Tuning a minibinder against tRNA pseudouridine synthase B

The surface this binder covers on tRNA pseudouridine synthase B from Bacteroides thetaiotaomicron takes in a helix with an exposed phenylalanine, a short strand, and an acidic loop carrying a histidine. The 71-residue minibinder lays two helices and their connecting loop across it.

Target sequence: MNFKKGEVLFFNKPLGWTSFKVVGHVRYHICRRIGVKKLKVGHAGTLDPLATGVMILCTGKATKRIEEFQYHTKEYVATLRLGATTPSYDLEHEIDATYPTGHITRELVEETLTHFLGAIEQVPPAFSACMVDGKRAYELARKGEEVELKAKQLVIDEIELLECRLDDPEPTIRIRVVCSKGTYIRALARDIGEALQSGAHLTELIRTRVGDVRLEDCLDPEHFKEWIDRQEIENDEDNN

Starting binder: SLREIIARLRRNIRRDQARIAELREDFAGGDWTEFERRDYRADMERYQRQLRIDQAQLAIAIAELEEELAQ

Modelled complex:
């Protein structure tokens, strides 16, 4: 392996780690292994701290290819809690509203999911609070407190119901989603909950694929030191 | 109740502050690509905006509780 000439590595991001923590941890252990003070290491697509799954890292000269990997199709497995929302539409925040779920059947869920196939418009989740009222959005922008983000056109190639637990006191569904770059699964959860005439937020999010890279191809960052210690480092003059 | 709402908002504010601090720490001192710098700025703006919203909601909830107690 030659990390200065460039390597492309696949990691399974641990729950609770920022994407920057993964990169910093990996860079640290590479630098110690090859005896250098600095090495450029970057990732090809962020994951929220409460998400897990595939992260592609590039080292050295391979960091010039990062943008190339960002355009790959992504696959996610998401668990949605129905009947409740949080401000962030994930577990970064506590539930702040509850909604009826007694009308929700498996058939309704399956039908509703079909409405998200293909080209859709999605408002990013960080700034969704004021979409519905044009005068309200103008008033908030004038006050300088909030800026409403415009909906972005995204493509959902596949959406599949994997599991449906509607008779639980805390109903959930698990879905598989194949989508373009820039898709926010937190916002998809919000929009599915709304389409079900209820509410929803993420309780689990796994990026299971980026392009052809799957979880089974990924290293565990928490055991990366042991893995890199076993790798054969090319003995060349570029390792200075 | 308003007391429960206030307690929840305070917990969410602590979570927002902790995430902001963690992002700063994890980003500090790194030699980052322009994509990573852009992602960092976007993430930081997202959490800082959420913190401002939570703090504004907390101020409203406290004012409402003070009105109730004054009756």
């Amino acid at each position: 392996m030659n990390f200065k000439k460039g390597e492309v590595l696949f990691f399974n991001k641990p729950l609770g780690w920022t994407s920057f923590k993964v990169v910093g941890h990996v860079r640290y252990h590479i630098c110690r292994r090859i005896g250098v003070k600095k090495l450029k290491v970057g990732h090809a697509g962020t994951l929220d701290p409460l998400a897990t799954g595939v992260m592609i890292l590039c080292t050295g000269k391979a960091t010039k290819r990062i943008e190339e990997f960002q355009y790959h199709t992504k696959e996610y497995v998401a668990t949605l809690r129905l009947g409740a929302t949080t401000p962030s539409y994930d577990l970064e925040h506590e539930i702040d509203a509850t909604y009826p779920t007694g009308h929700i059947t498996r058939e309704l869920v399956e039908e509703t999911l079909t409405h998200f196939l293909g080209a859709i418009e999605q408002v990013p989740p960080a700034f969704s609070a004021c979409m519905v009222d044009g005068k309200r959005a103008y008033e908030l922008a004038r006050k300088g407190e909030e800026v409403e983000l415009k909906a972005k056109q995204l493509v959902i190639d596949e959406i599949e119901l994997l599991e449906c637990r509607l008779d639980d006191p805390e109903p959930t569904i698990r879905i598989r989603v194949v989508c373009s770059k820039g898709t926010y699964i937190r916002a998809l959860a919000r929009d599915i909950g709304e389409a079900l005439q209820s509410g929803a937020h993420l309780t689990e999010l796994i990026r299971t694929r980026v392009g052809d890279v799957r979880l089974e191809d990924c290293l565990d960052p928490e055991h990366f030191k042991e893995w890199i210690d076993r790798q054969e480092i090319e003995n060349d003059e570029d390792n200075n | 109740s308003l007391r429960e709402i206030i307690a929840r908002l305070r917990r969410n504010i602590r979570r927002d502050q902790a995430r902001i601090a963690e992002l700063r720490e994890d980003f500090a001192g790194g030699d980052w690509t322009e994509f990573e710098r852009r992602d960092y700025r976007a993430d930081m703006e997202r959490y800082q905006r959420q913190l401002r919203i939570d703090q504004a909601q907390l101020a409203i909830a406290i004012a409402e509780l003070e009105e109730e107690l004054a009756q």

All structures and outcomes here are predictions, untested by experiment. Each candidate is built on the best design so far, called the template, and compared with it. Mutations are always in the binder, and three-letter residue names refer to the target unless marked otherwise.

The first candidate changes arginine 15 to tyrosine in the binder's first helix, where the arginine forms a salt bridge with Glu94. Adding this mutation should leave binding about the same. The tyrosine packs against Glu92 and hydrogen-bonds to it, apparently trading one polar contact for a comparable one.

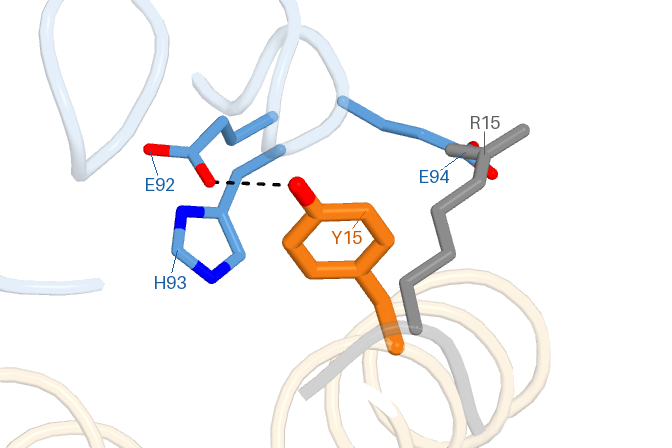
Arginine 15 to tyrosine beside Glu92, His93 and Glu94, with the old side chain gray, the new one orange and target residues blue. Only one of the repeated predictions is pictured each time, with dashes for its possible hydrogen bonds; some don't hold up in repeat predictions, and the text doesn't count them.

In the second helix, glutamate 36 lies against Gly42 and His43 on the target's strand and hydrogen-bonds to the His43 backbone. Given glutamate 36 to aspartate, the candidate is expected to fall far short of the template. The binder adopts a different pose, with the aspartate bonding to the backbone of Ser19 and Phe20. In this setting, the shorter side chain may favor a competing site.

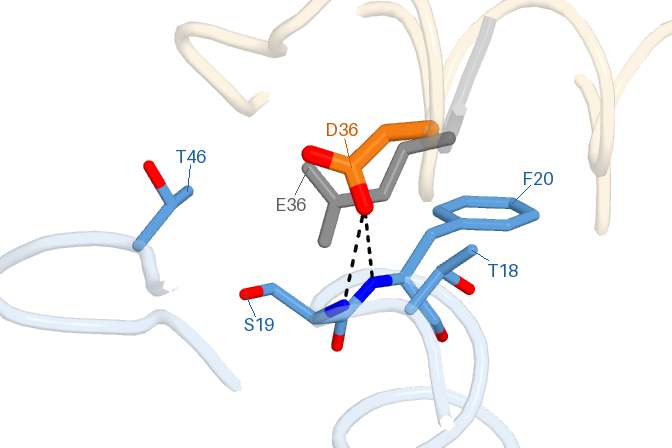
Glutamate 36 to aspartate near Ser19 and Phe20, with the old binder overlaid on the new pose.

Next come phenylalanine 27 to methionine, at a first-helix contact with Phe20, and glutamate 36 to threonine, at the strand. Evaluated together, they hurt predicted binding. Methionine still touches Phe20, while threonine meets Phe20 and His43 without the backbone hydrogen bond. That loss could matter, though either mutation may be responsible.

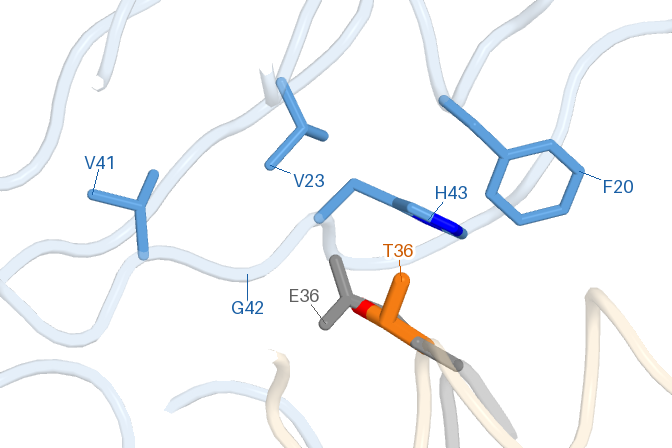
Glutamate 36 to threonine near Phe20, Gly42 and His43.

Binder Arg19, in the first helix, rests on Pro49 and forms a salt bridge with Glu92, while binder Phe35, in the second, covers Ile66, Glu67 and Gln70. Changing arginine 19 to leucine and phenylalanine 35 to glutamine should weaken binding. Leucine touches Glu92 but cannot balance its charge, and glutamine only grazes Gln70, so a charge pair and a packing surface disappear together.

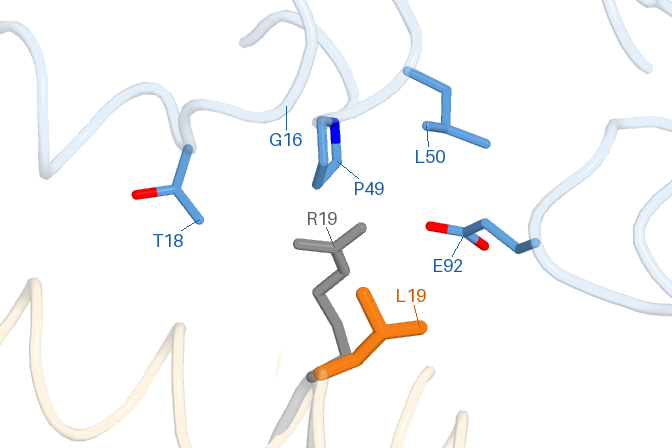
Arginine 19 to leucine near Pro49 and Glu92.

Along the first helix, binder Asn12 touches His93 and bonds to the Glu94 backbone, and binder Glu22 rests against Thr18. Given asparagine 12 to aspartate and glutamate 22 to glutamine, the candidate is expected to surpass the template. Aspartate keeps the old contacts despite the nearby negative charge of Glu94. Glutamine, whose amide can donate a hydrogen bond, adds one to the Gly16 backbone, a plausible source of the gain. Both mutations enter the template.

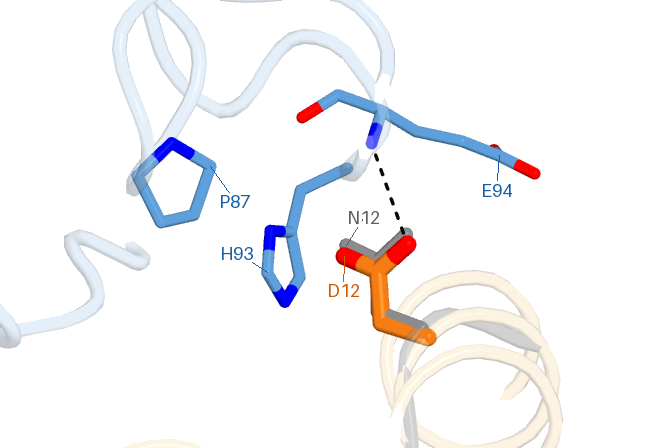
Asparagine 12 to aspartate beside His93 and Glu94.

Glutamate 36 to phenylalanine, at the strand, is paired with arginine 49 to isoleucine, at a second-helix contact with Phe127 and Val147. In the modelled comparison, the pair hurts binding. Isoleucine keeps both neighbors, and the new ring packs against Phe20, Val23 and His43. The added hydrophobic contact may not repay the lost backbone bond, although the two mutations' effects cannot be separated.

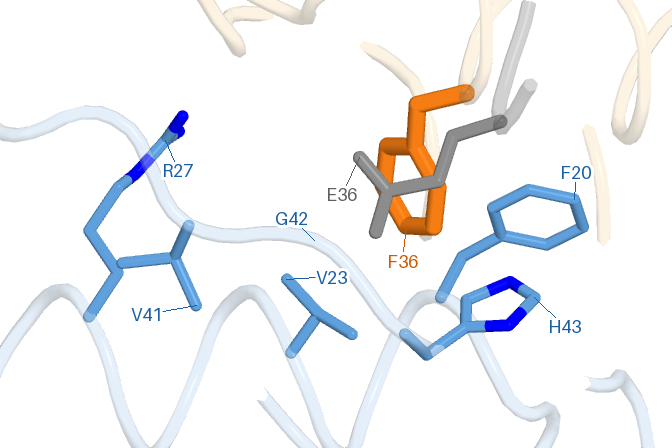
Glutamate 36 to phenylalanine among Phe20, Val23 and His43.

Farther along the second helix, binder Ile53 leans on Phe127. Changing isoleucine 53 to aspartate should make binding slightly tighter. The aspartate only brushes Phe127 and Arg136, but the pose shifts: binder Arg46 gains a salt bridge to Asp90, and binder Asp54 a hydrogen bond to His93. The benefit is probably indirect, and the mutation is carried forward.

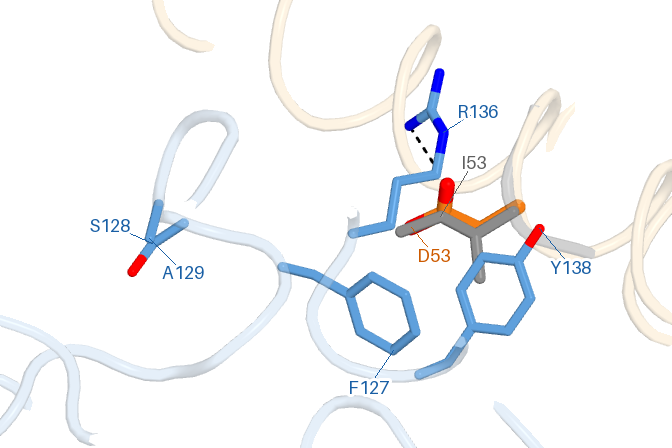
Isoleucine 53 to aspartate near Phe127 and Arg136.

The next candidate combines phenylalanine 35 to asparagine, at the Ile66 patch, with glutamate 36 to glycine, at the strand. It is expected to bind far less well than the template. Asparagine picks up the His43 backbone bond, but glycine hardly reaches the target, the pose shifts, and binder Arg11 loses its salt bridge to Glu94. Glycine may also loosen the helix.

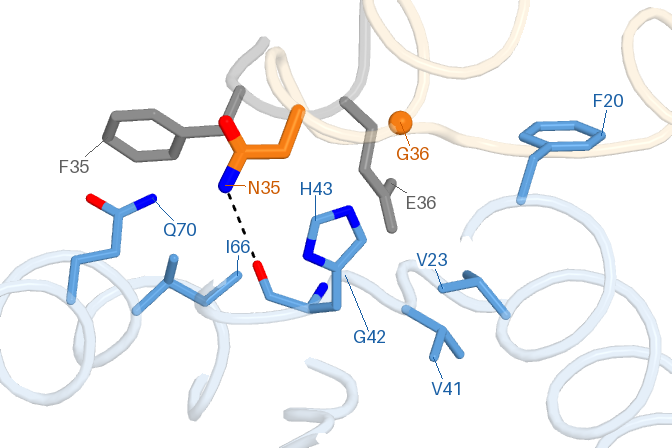
Phenylalanine 35 to asparagine and glutamate 36 to glycine near Phe20, His43 and Ile66.

Arginine 19 to asparagine and glutamate 36 to leucine replace the partners of Glu92 and the His43 backbone. Together they hurt predicted binding severely. The binder cannot be placed reliably, so there are no new contacts to interpret. Removing a polar anchor from each helix may be too much.

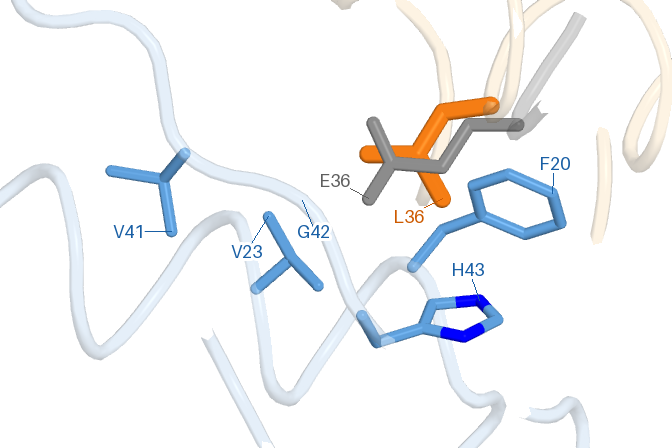
Glutamate 36 to leucine, shown with Phe20, Gly42 and His43.

Phenylalanine 35 to glutamine now returns alone, removing the ring from Ile66, Glu67 and Gln70. Adding it should make little difference to binding. Glutamine again only skims Gln70, so the ring seems dispensable. This points to leucine 19 as the likelier problem in the earlier pair, though the template has since changed.

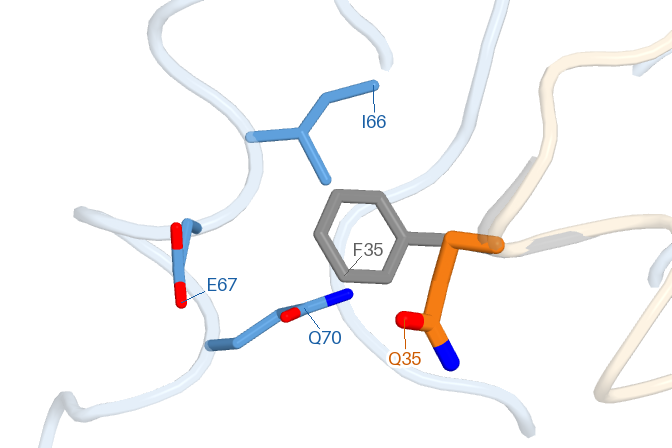
Phenylalanine 35 to glutamine beside Ile66, Glu67 and Gln70.

On the second helix, binder Tyr47 hydrogen-bonds to Glu92, and binder Gln50 touches His93 and Phe127. Given tyrosine 47 to leucine and glutamine 50 to glutamate, the candidate is expected to trail the template by a wide margin. The pose shifts, leucine finds no stable contact, and glutamate scarcely meets His93. Losing the hydroxyl and adding negative charge near an acidic loop could both contribute.

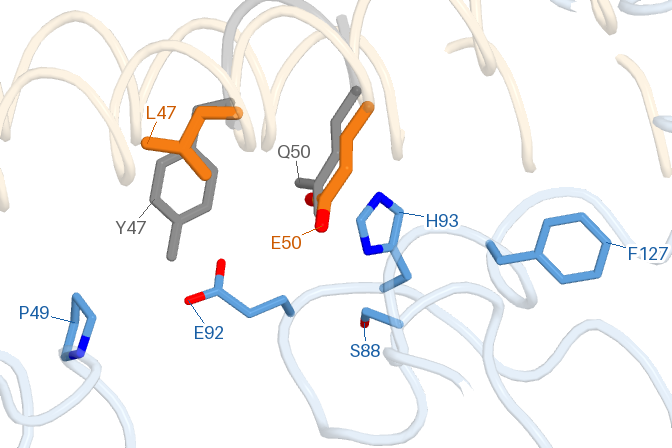
Tyrosine 47 to leucine and glutamine 50 to glutamate near Glu92, His93 and Phe127.

Glutamine 50 to tyrosine alters that same contact with His93 and Phe127. Evaluated alone, it slightly helps predicted binding. The tyrosine lies against Ser88 and His93, where a broad, uncharged ring probably fits the loop better. It joins the template.

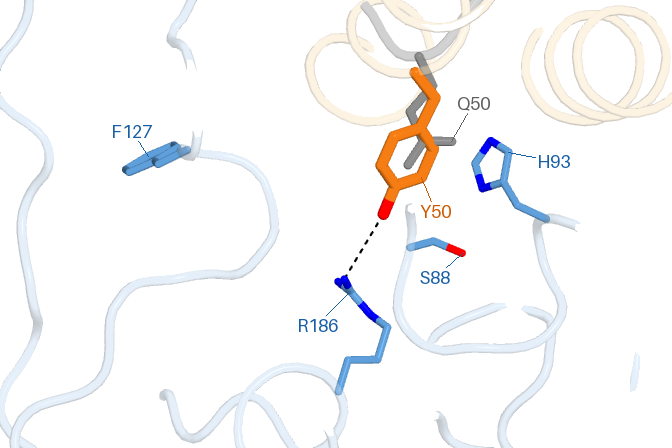
Glutamine 50 to tyrosine near Ser88, His93 and Phe127.

Glutamate 36 to aspartate is then repeated on the updated template, where the glutamate still holds the His43 backbone. This time it should leave binding essentially unchanged. The aspartate keeps that bond and adds another to the His43 side chain. Perhaps the accumulated mutations steady the pose enough to tolerate a shorter reach. The template keeps glutamate.

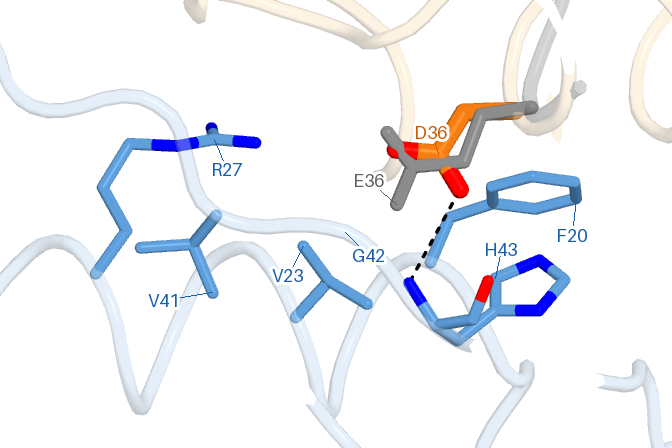
Glutamate 36 to aspartate beside Gly42 and His43.

Aspartate 12 to asparagine restores the original residue at a contact with His93 and Glu94. Given this reversal, the candidate is expected to roughly equal the template, so aspartate stays. Asparagine makes the same backbone bond, which suggests that glutamine 22 supplies the earlier gain.

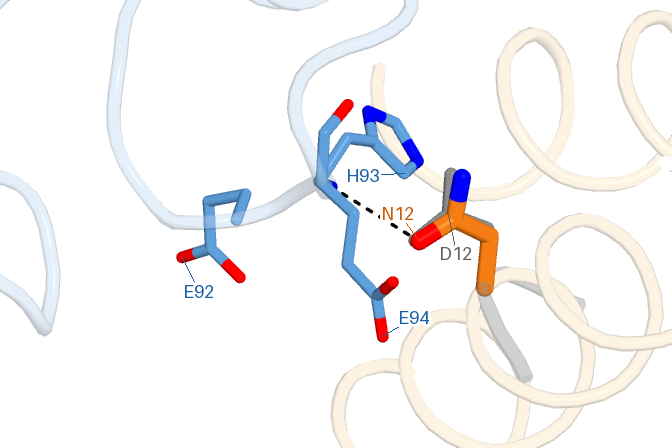
Aspartate 12 to asparagine beside His93 and Glu94.

The best design carries asparagine 12 to aspartate, glutamate 22 to glutamine, glutamine 50 to tyrosine and isoleucine 53 to aspartate. It is predicted to bind far better than the starting binder.

Final sequence: SLREIIARLRRDIRRDQARIAQLREDFAGGDWTEFERRDYRADMERYQRYLRDDQAQLAIAIAELEEELAQ

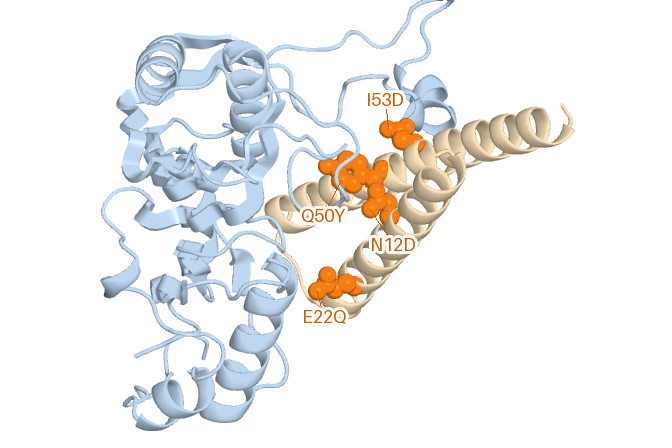
The final complex, with the target pale blue, the binder pale orange and the mutated side chains as orange spheres.

The predictions favor a binder that holds both the target's strand and its acidic loop. At the strand, they favor an acidic residue at binder position 36 bonding to the His43 backbone, with glutamate more dependable than aspartate. At the loop, they favor binder Arg19 and Tyr47 facing Glu92, and tyrosine at 50 against His93. Glutamine at 22 probably helps by reaching the Gly16 backbone, and aspartate at 53 helps slightly. Binder Leu23, Phe27, Trp32 and Tyr40 give Phe20 a hydrophobic cover, though none is varied alone.

Binder positions 12, 15 and 35 appear to tolerate some change. The moves to avoid, judging from paired mutations, are removing the acid at 36, stripping Glu92 of its polar partners, and placing negative charge at 50.